# Design review: a minibinder for a Ruminococcus phosphoribosyltransferase domain-containing protein

Target sequence: MNRAGMLLLDIFFPNRCDCCGERIPYDRLICDECAAALMKQRVQYRDWAAGRNDLPWENGAVLFSYDETARTGVLQMKDGRRGFSAFSAKLLAEELAELLPADGSTVVTWVPVARSRRRIQGYAHAETLARNTAKELRLPVRDDLLLEQPSETRQHDLTAAERAKYAERFEAGKGKLSGETVLLLDDILTTGATLRRCTELLKVSGAGSVIIAAVCSGRQCRQPISSG

Starting binder, 78 residues: DDEFDELAEWRFANNMVDMRRKYARFHPGADLDELLADDEYEPEDKLFLLFLKIHRYYEAQGFSVADTVRELARRVEA

Predicted structure:
Amino acid sequence: MNRAGMLLLDIFFPNRCDCCGERIPYDRLICDECAAALMKQRVQYRDWAAGRNDLPWENGAVLFSYDETARTGVLQMKDGRRGFSAFSAKLLAEELAELLPADGSTVVTWVPVARSRRRIQGYAHAETLARNTAKELRLPVRDDLLLEQPSETRQHDLTAAERAKYAERFEAGKGKLSGETVLLLDDILTTGATLRRCTELLKVSGAGSVIIAAVCSGRQCRQPISSG
Amino acid sequence: DDEFDELAEWRFANNMVDMRRKYARFHPGADLDELLADDEYEPEDKLFLLFLKIHRYYEAQGFSVADTVRELARRVEA
């Protein structure tokens, strides 16, 4: 493909930053200002995991706190825009490359999106994120490992107990594993209830280990503290 | 090659989202001739509508969005 193809993209598909909406060069995913803002929002998985001793997964990666620019990016990603998702996938891949085993056993999957019965235009933002991340890592994807049961229940202000019951909607798919490492993608790591349920299902299906990844960590208003 | 295809696909997806946000009457199955005649649509957005009209012709022949862009680029170069 040549300059004519790139010109046509710019004419027909104007490029705008998902985070601020400003027109940006055709070859950029996020504008420089928003990228810099996102880097100031970087967080570490170990900080989220501190004081959490009973996690069913072996390791994890997260990129940003869920506020300001990163929150806007996640909302755009949920609504079907793909620039922030591609930007996030590149950053996740960089972190994950050092966490994943080098033995070729890793497959990638994702948490089925909330309100899956309302999937529109064939997009599922967690799937898009996972496929982008898998491509950056050169890893195969699996779309047969996890399912979300159809539900009439709306996803809104749920208590912790209600969130635990909501997580029970996920079921093992028909795919089986024989000791593979599964990289499990989601958009936001909050309490971890959904990722815990999905991890348990993956292990029942034969996963040898699970590594989770999310774009943002959602705070519970305070840091976990171990009490003696 | 694969990088161009991905770029075209996600740029198209982003612009589909933008169109649905801006215009209440816009949806993927809309009558594009009616929308193109509608003065509500900004000139830049009419270029996207024109692409959709072209793509519907090529999609009927099995073309992806990226294939349509590549075919248009080939014709411009010829």

The site combines a hydrophobic stretch near the target's N terminus, including Met6, Leu9, Phe12 and Phe13, with a polar patch formed by target Asp18, Gln76 and Asp79 through Arg82. Binder helix 1 runs across both, while helices 3 and 4 mainly cover the hydrophobic stretch.

All structures here, and all effects on binding, are computed rather than measured. Each trial mutates the best binder so far, called the reference, and is compared with it.

## The charged side chains of helix 1

Trial 1. With Glu6Asn and Arg21Val, the binder is predicted to hold the target less firmly. Position 6 trades a salt bridge to target Lys135 for a hydrogen bond. Binder Arg21 hydrogen-bonds to target Gln76 and pairs with target Asp79, whereas the short, nonpolar valine finds no lasting partner. Either loss could contribute.

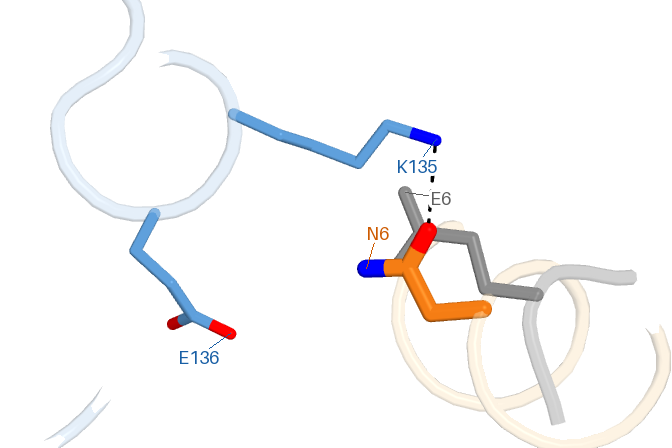
Glu6Asn near target Lys135 and Glu136, with the old side chain in gray, the new one in orange and target residues in blue. Dashes in these pictures mark polar contacts in a single prediction; some don't hold up in repeat predictions, and the text doesn't count them.

Trial 2. The binder bearing Phe4Met and Arg11Ile is expected to stick far worse than the reference. Binder Phe4 covers target Met1, Gly5, Met6 and Leu9, but methionine retains only Met6. Isoleucine keeps the packing of binder Arg11, yet cannot supply its hydrogen bonds to the backbone of target Leu9, Phe13 and Tyr26.

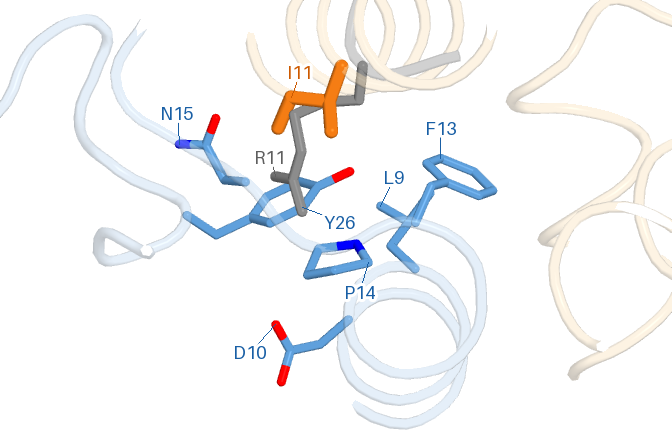
Arg11Ile among target Leu9, Phe13, Asn15 and Tyr26.

Trial 3. The computed effect of Arg11Glu with Glu44Met is greatly reduced engagement. The binder cannot be placed reliably, so its new contacts are unknown. Chemically, glutamate cannot donate arginine's hydrogen bonds, and methionine cannot replace the salt bridge from binder Glu44 to target Arg23.

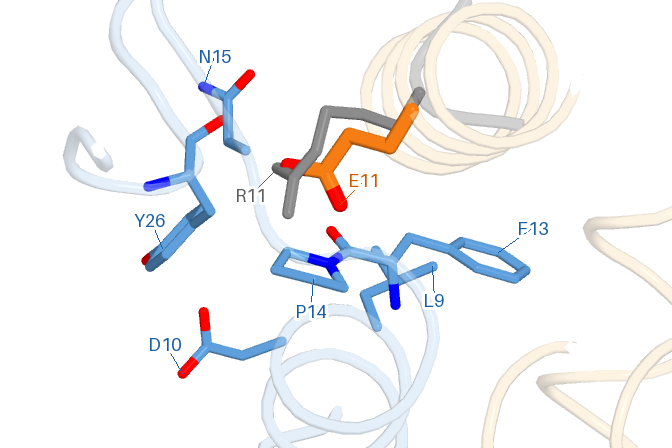
Arg11Glu, shown with target Leu9, Asp10, Phe13 and Tyr26.

Trial 4. Arg11Lys with Arg21Asn is likely a setback. Lysine preserves the charge and the hydrogen bond to the backbone of target Tyr26, but loses those to Leu9 and Phe13, suggesting a role for arginine's branched array of donors. Asparagine at 21 bonds to target Asp79 but not Gln76.

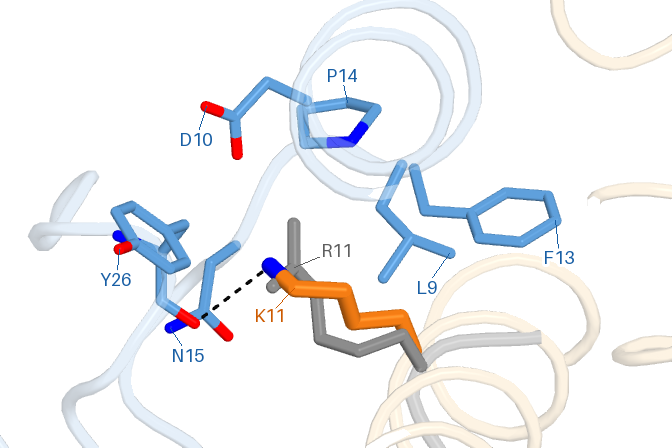
Arg11Lys beside target Leu9, Phe13 and Tyr26.

## Around target Phe13 and Arg81

Trial 5. Phe12Val with Pro28Tyr is modelled as affinity-reducing. Valine still meets target Phe13, but binder Val65 and Val69 lose that ring, and Val69 also loses target Leu9. The larger phenylalanine may help organize this cluster. The new loop tyrosine only grazes target Arg119.

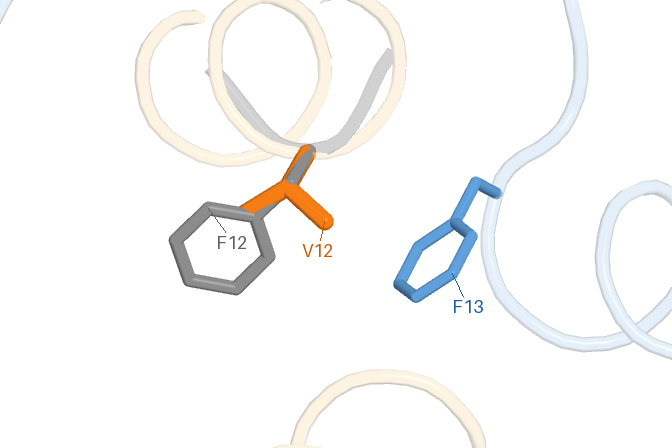
Phe12Val on the binder, next to target Phe13.

Trial 6. Ala13Ile with Asp18Met is predicted to be unfavorable for binding. The small alanine rests against target Arg82, while the bulkier isoleucine merely brushes target Gly80. Methionine gives up the salt bridge to target Arg81, so neither added hydrophobic group finds much to pack against.

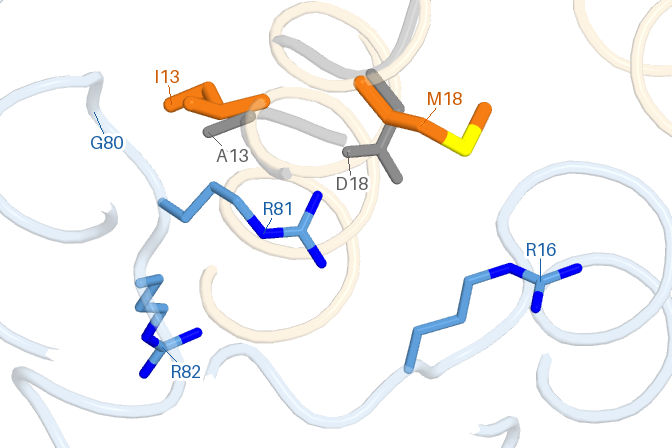
Ala13Ile and Asp18Met with target Arg16, Gly80, Arg81 and Arg82.

Trial 7. With Asp18Glu and Arg21Gln, the binder is predicted to hold the target more firmly. The longer acid at 18 pairs with target Arg16 in place of Arg81. Glutamine hydrogen-bonds to both target Gln76 and Asp79 while removing a positive charge near target Arg81, which plausibly relieves repulsion. Binder Arg20 also gains a hydrogen bond to the target's Asp79 backbone. Both mutations enter the reference.

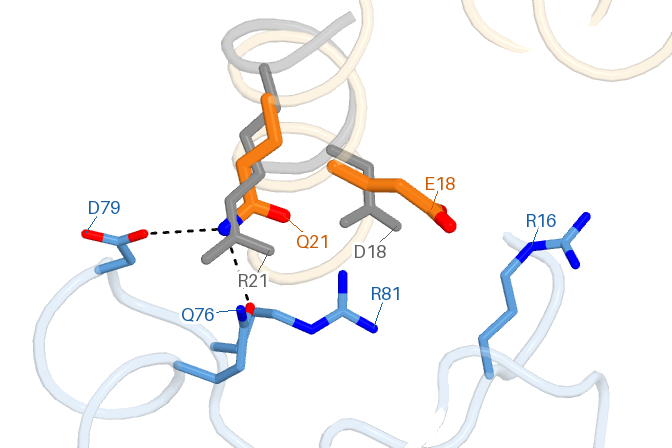
Arg21Gln and Asp18Glu with target Arg16, Gln76, Asp79 and Arg81.

Trial 8. The binder bearing Leu7Asp and Glu9Asp is expected to stick about as well as the reference. Position 7 loses its packing against target Met6 and Leu9, and the new aspartate at 9 scarcely reaches target Arg82. Gains elsewhere, including a backbone hydrogen bond from binder Asn14 to target Arg81, may compensate. Neither mutation is kept.

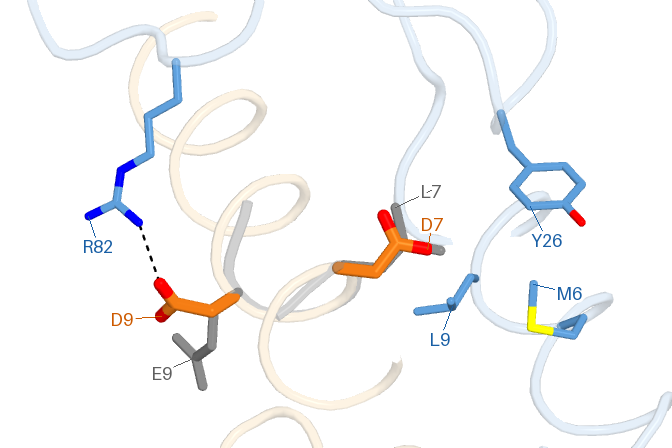
Leu7Asp and Glu9Asp with target Met6, Leu9, Tyr26 and Arg82.

Trial 9. The computed effect of Asn15Gln with Leu47Ala is improved engagement. Glutamine stays against target Phe13 but drops a hydrogen bond to the backbone of target Pro14. Position 47 only skims target Ile11 and Phe12, before and after. These contacts do not explain the gain, though a new hydrogen bond from binder Gln21 to target Arg81 may help. Both mutations are carried forward.

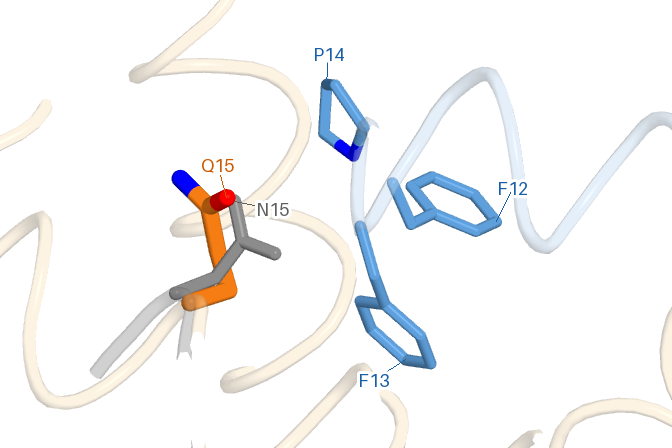
Asn15Gln beside target Phe12, Phe13 and Pro14.

## The polar patch and its surroundings

Trial 10. Gln21Ala with Glu77Thr is likely a major setback. Alanine forfeits the hydrogen bonds to target Gln76, Asp79 and Arg81, and binder Val17 and Arg20 also let go of Asp79. On helix 4, threonine retains only a glancing contact with target Ala4, where glutamate lies against both Met1 and Ala4.

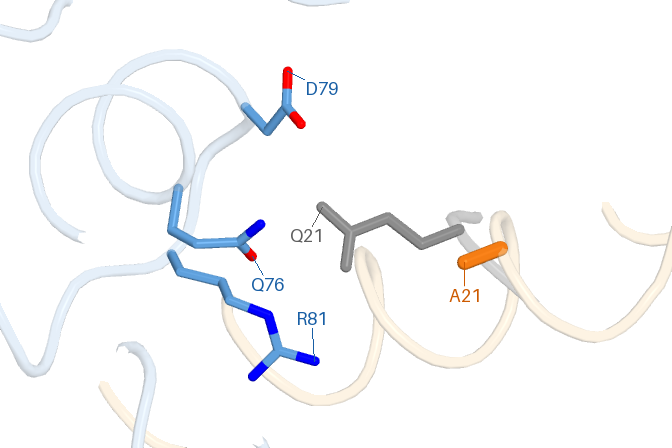
Gln21Ala facing target Gln76, Asp79 and Arg81.

Trial 11. Asn14Arg with Phe48Met is modelled as strongly affinity-reducing. No dependable bound structure emerges. In the reference, binder Asn14 hydrogen-bonds to target Asp18 and the Arg82 backbone, while binder Phe48 contacts target Phe13. An arginine at 14 may be too long and too positive to sit beside target Arg81 and Arg82.

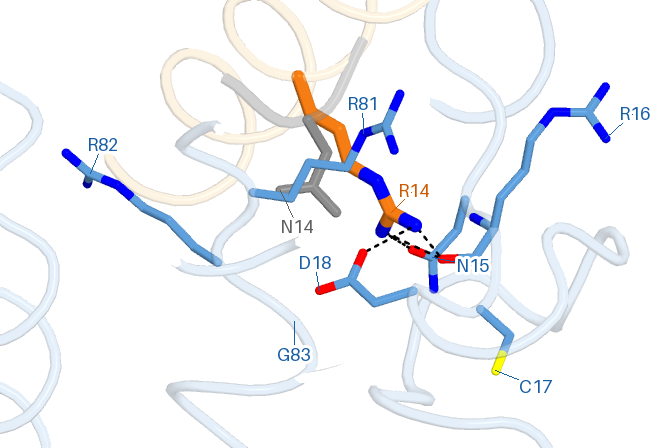
Asn14Arg, shown with target Arg16, Asp18, Arg81 and Arg82.

Trial 12. Asn14Ser with Val69Phe is predicted to be very unfavorable for binding. Serine loses asparagine's hydrogen bonds, probably for lack of reach. Phenylalanine at 69 contacts target Leu8, Leu9 and Phe12 instead of Gly5, Leu9 and Phe13. Binder Phe4 and Gln15 also lose packing, so the larger ring may be displacing its neighbors.

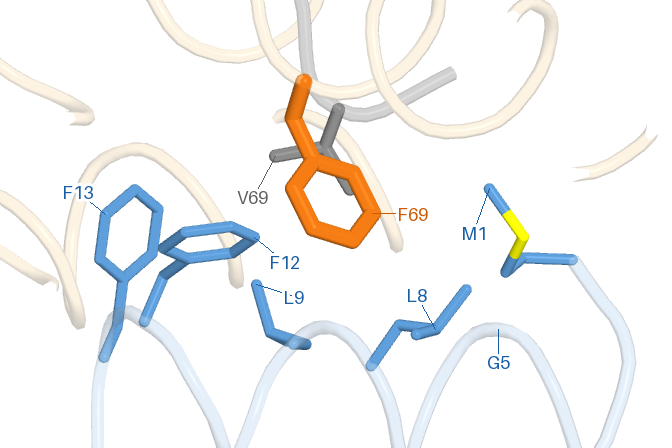
Val69Phe among target Gly5, Leu8, Leu9, Phe12 and Phe13.

Trial 13. With Asn14Ile and Glu18Ile, the binder is predicted to hold the target far less firmly. The isoleucines lie against target Arg82 and Arg81, respectively, but the hydrogen bonds from position 14 vanish, as do the salt bridges that Glu18 makes in the reference with target Arg16 and Arg81. Nonpolar contact appears a poor substitute here.

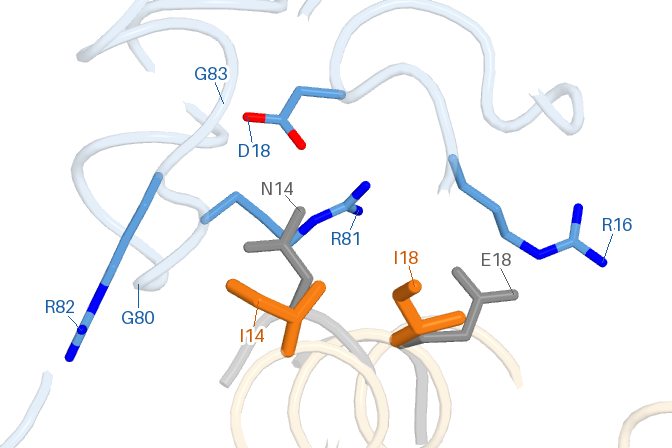
Asn14Ile and Glu18Ile with target Arg16, Asp18, Arg81 and Arg82.

Trial 14. The binder bearing Glu6Ala and Phe12Tyr is expected to stick about as well as the reference, which stays unchanged. Tyrosine preserves aromatic packing against target Phe13. Alanine removes the salt bridge to target Lys135 without evident cost, hinting that Arg21Val is the more damaging mutation in trial 1.

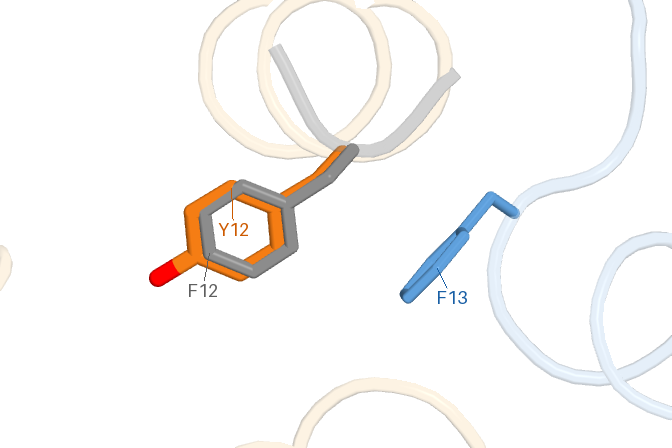
Phe12Tyr on the binder, next to target Phe13.

Trial 15. Asn14Gln with Phe48Met leaves computed engagement comparable to the reference, and neither is adopted. Glutamine keeps the hydrogen bonds to target Asp18 and the Arg82 backbone, and methionine still meets target Phe13. Because trial 11 differs only at position 14, its large loss points to the arginine.

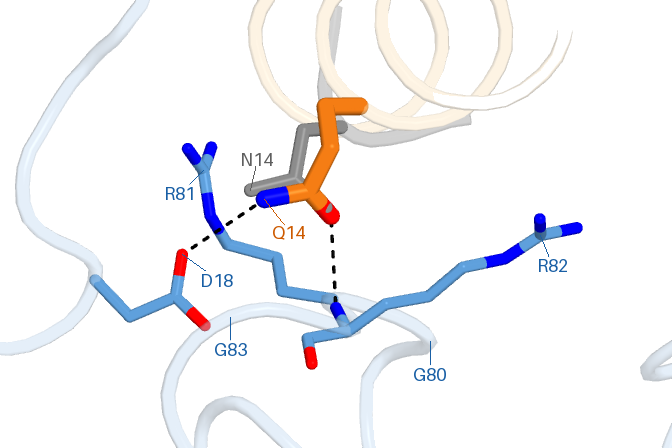
Asn14Gln beside target Asp18, Arg81 and Arg82.

Trial 16. Val17Tyr with Glu77Gln is likely a large setback. Valine fits against target Asp79, Gly80 and Arg81, whereas tyrosine only grazes Asp79. Hydrogen bonds from binder Asn14 to target Asp18 and from binder Arg20 to target Asp79 also disappear, suggesting that the ring is too bulky. Glutamine at 77 keeps target Ala4 but loses Met1.

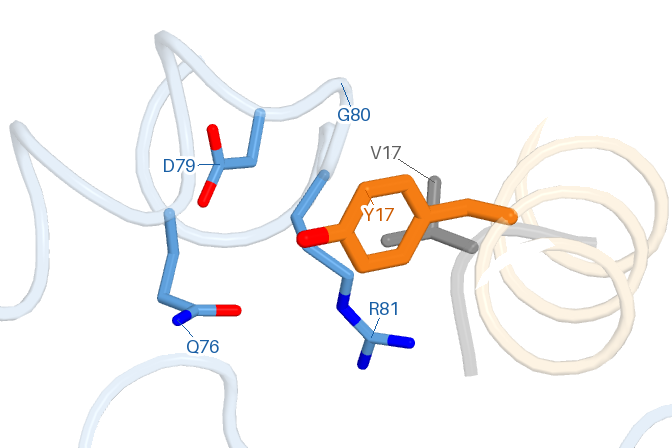
Val17Tyr facing target Gln76, Asp79, Gly80 and Arg81.

Trial 17. Trp10Arg with Tyr41Phe is modelled as affinity-enhancing, and both are kept. Arginine lies against target Leu29 and Arg82 just as tryptophan does, and loop position 41 has no persistent target contact in either form. Binder Glu6 gains packing against target Lys135 while binder Val69 loses target Gly5. The contacts leave the improvement unexplained.

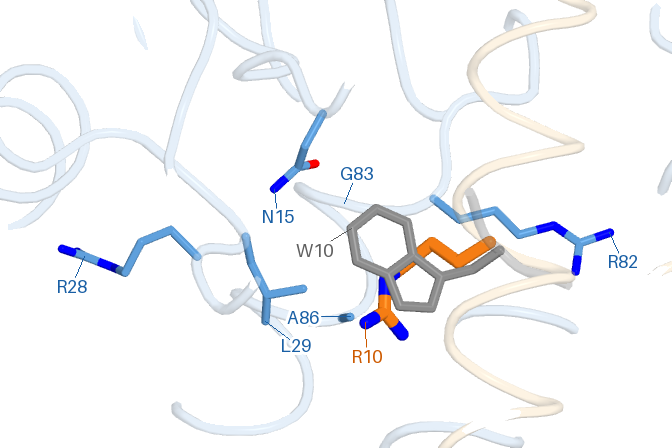
Trp10Arg near target Arg28, Leu29, Arg82 and Gly83.

## The interface as a whole

The best design carries Trp10Arg, Asn15Gln, Asp18Glu, Arg21Gln, Tyr41Phe and Leu47Ala. It is predicted to bind far better than the starting binder, and its interface is modelled with confidence.

Final sequence: DDEFDELAERRFANQMVEMRQKYARFHPGADLDELLADDEFEPEDKAFLLFLKIHRYYEAQGFSVADTVRELARRVEA

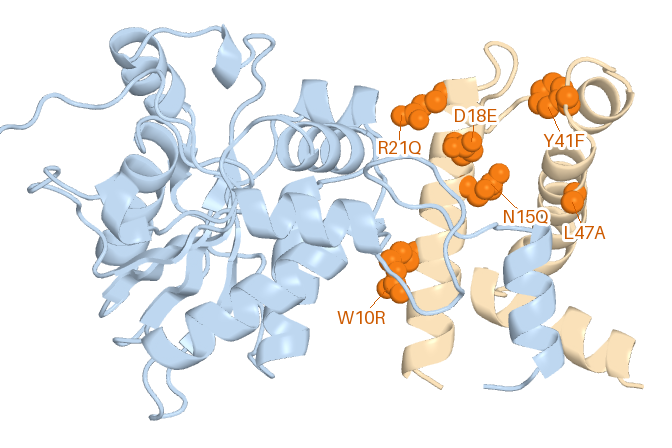
The final complex, with the target in pale blue, the binder in pale orange and the side chains that differ from the start as orange spheres.

Since mutations come in pairs, most preferences at single positions are inferences. Over the target's hydrophobic stretch, the predictions favor Phe at binder position 4, an aromatic ring at 12, and Arg at 11, which in the final design bonds to the target's Phe13 backbone and pairs with its Asp10. Binder Gln15, Phe48, Phe51, Val65 and Val69 complete the packing around target Phe13.

At the polar patch, they favor an amide at binder position 14, a compact valine at 17, glutamate at 18 and glutamine at 21, which offers long-reaching hydrogen bonds without positive charge. Binder positions 6, 7, 9, 10 and 48 look more tolerant.

The predictions argue against replacing binder Arg11, putting nonpolar side chains at 14, 18 or 21, using Arg or Ser at 14, and adding bulk at 13, 17 or 69.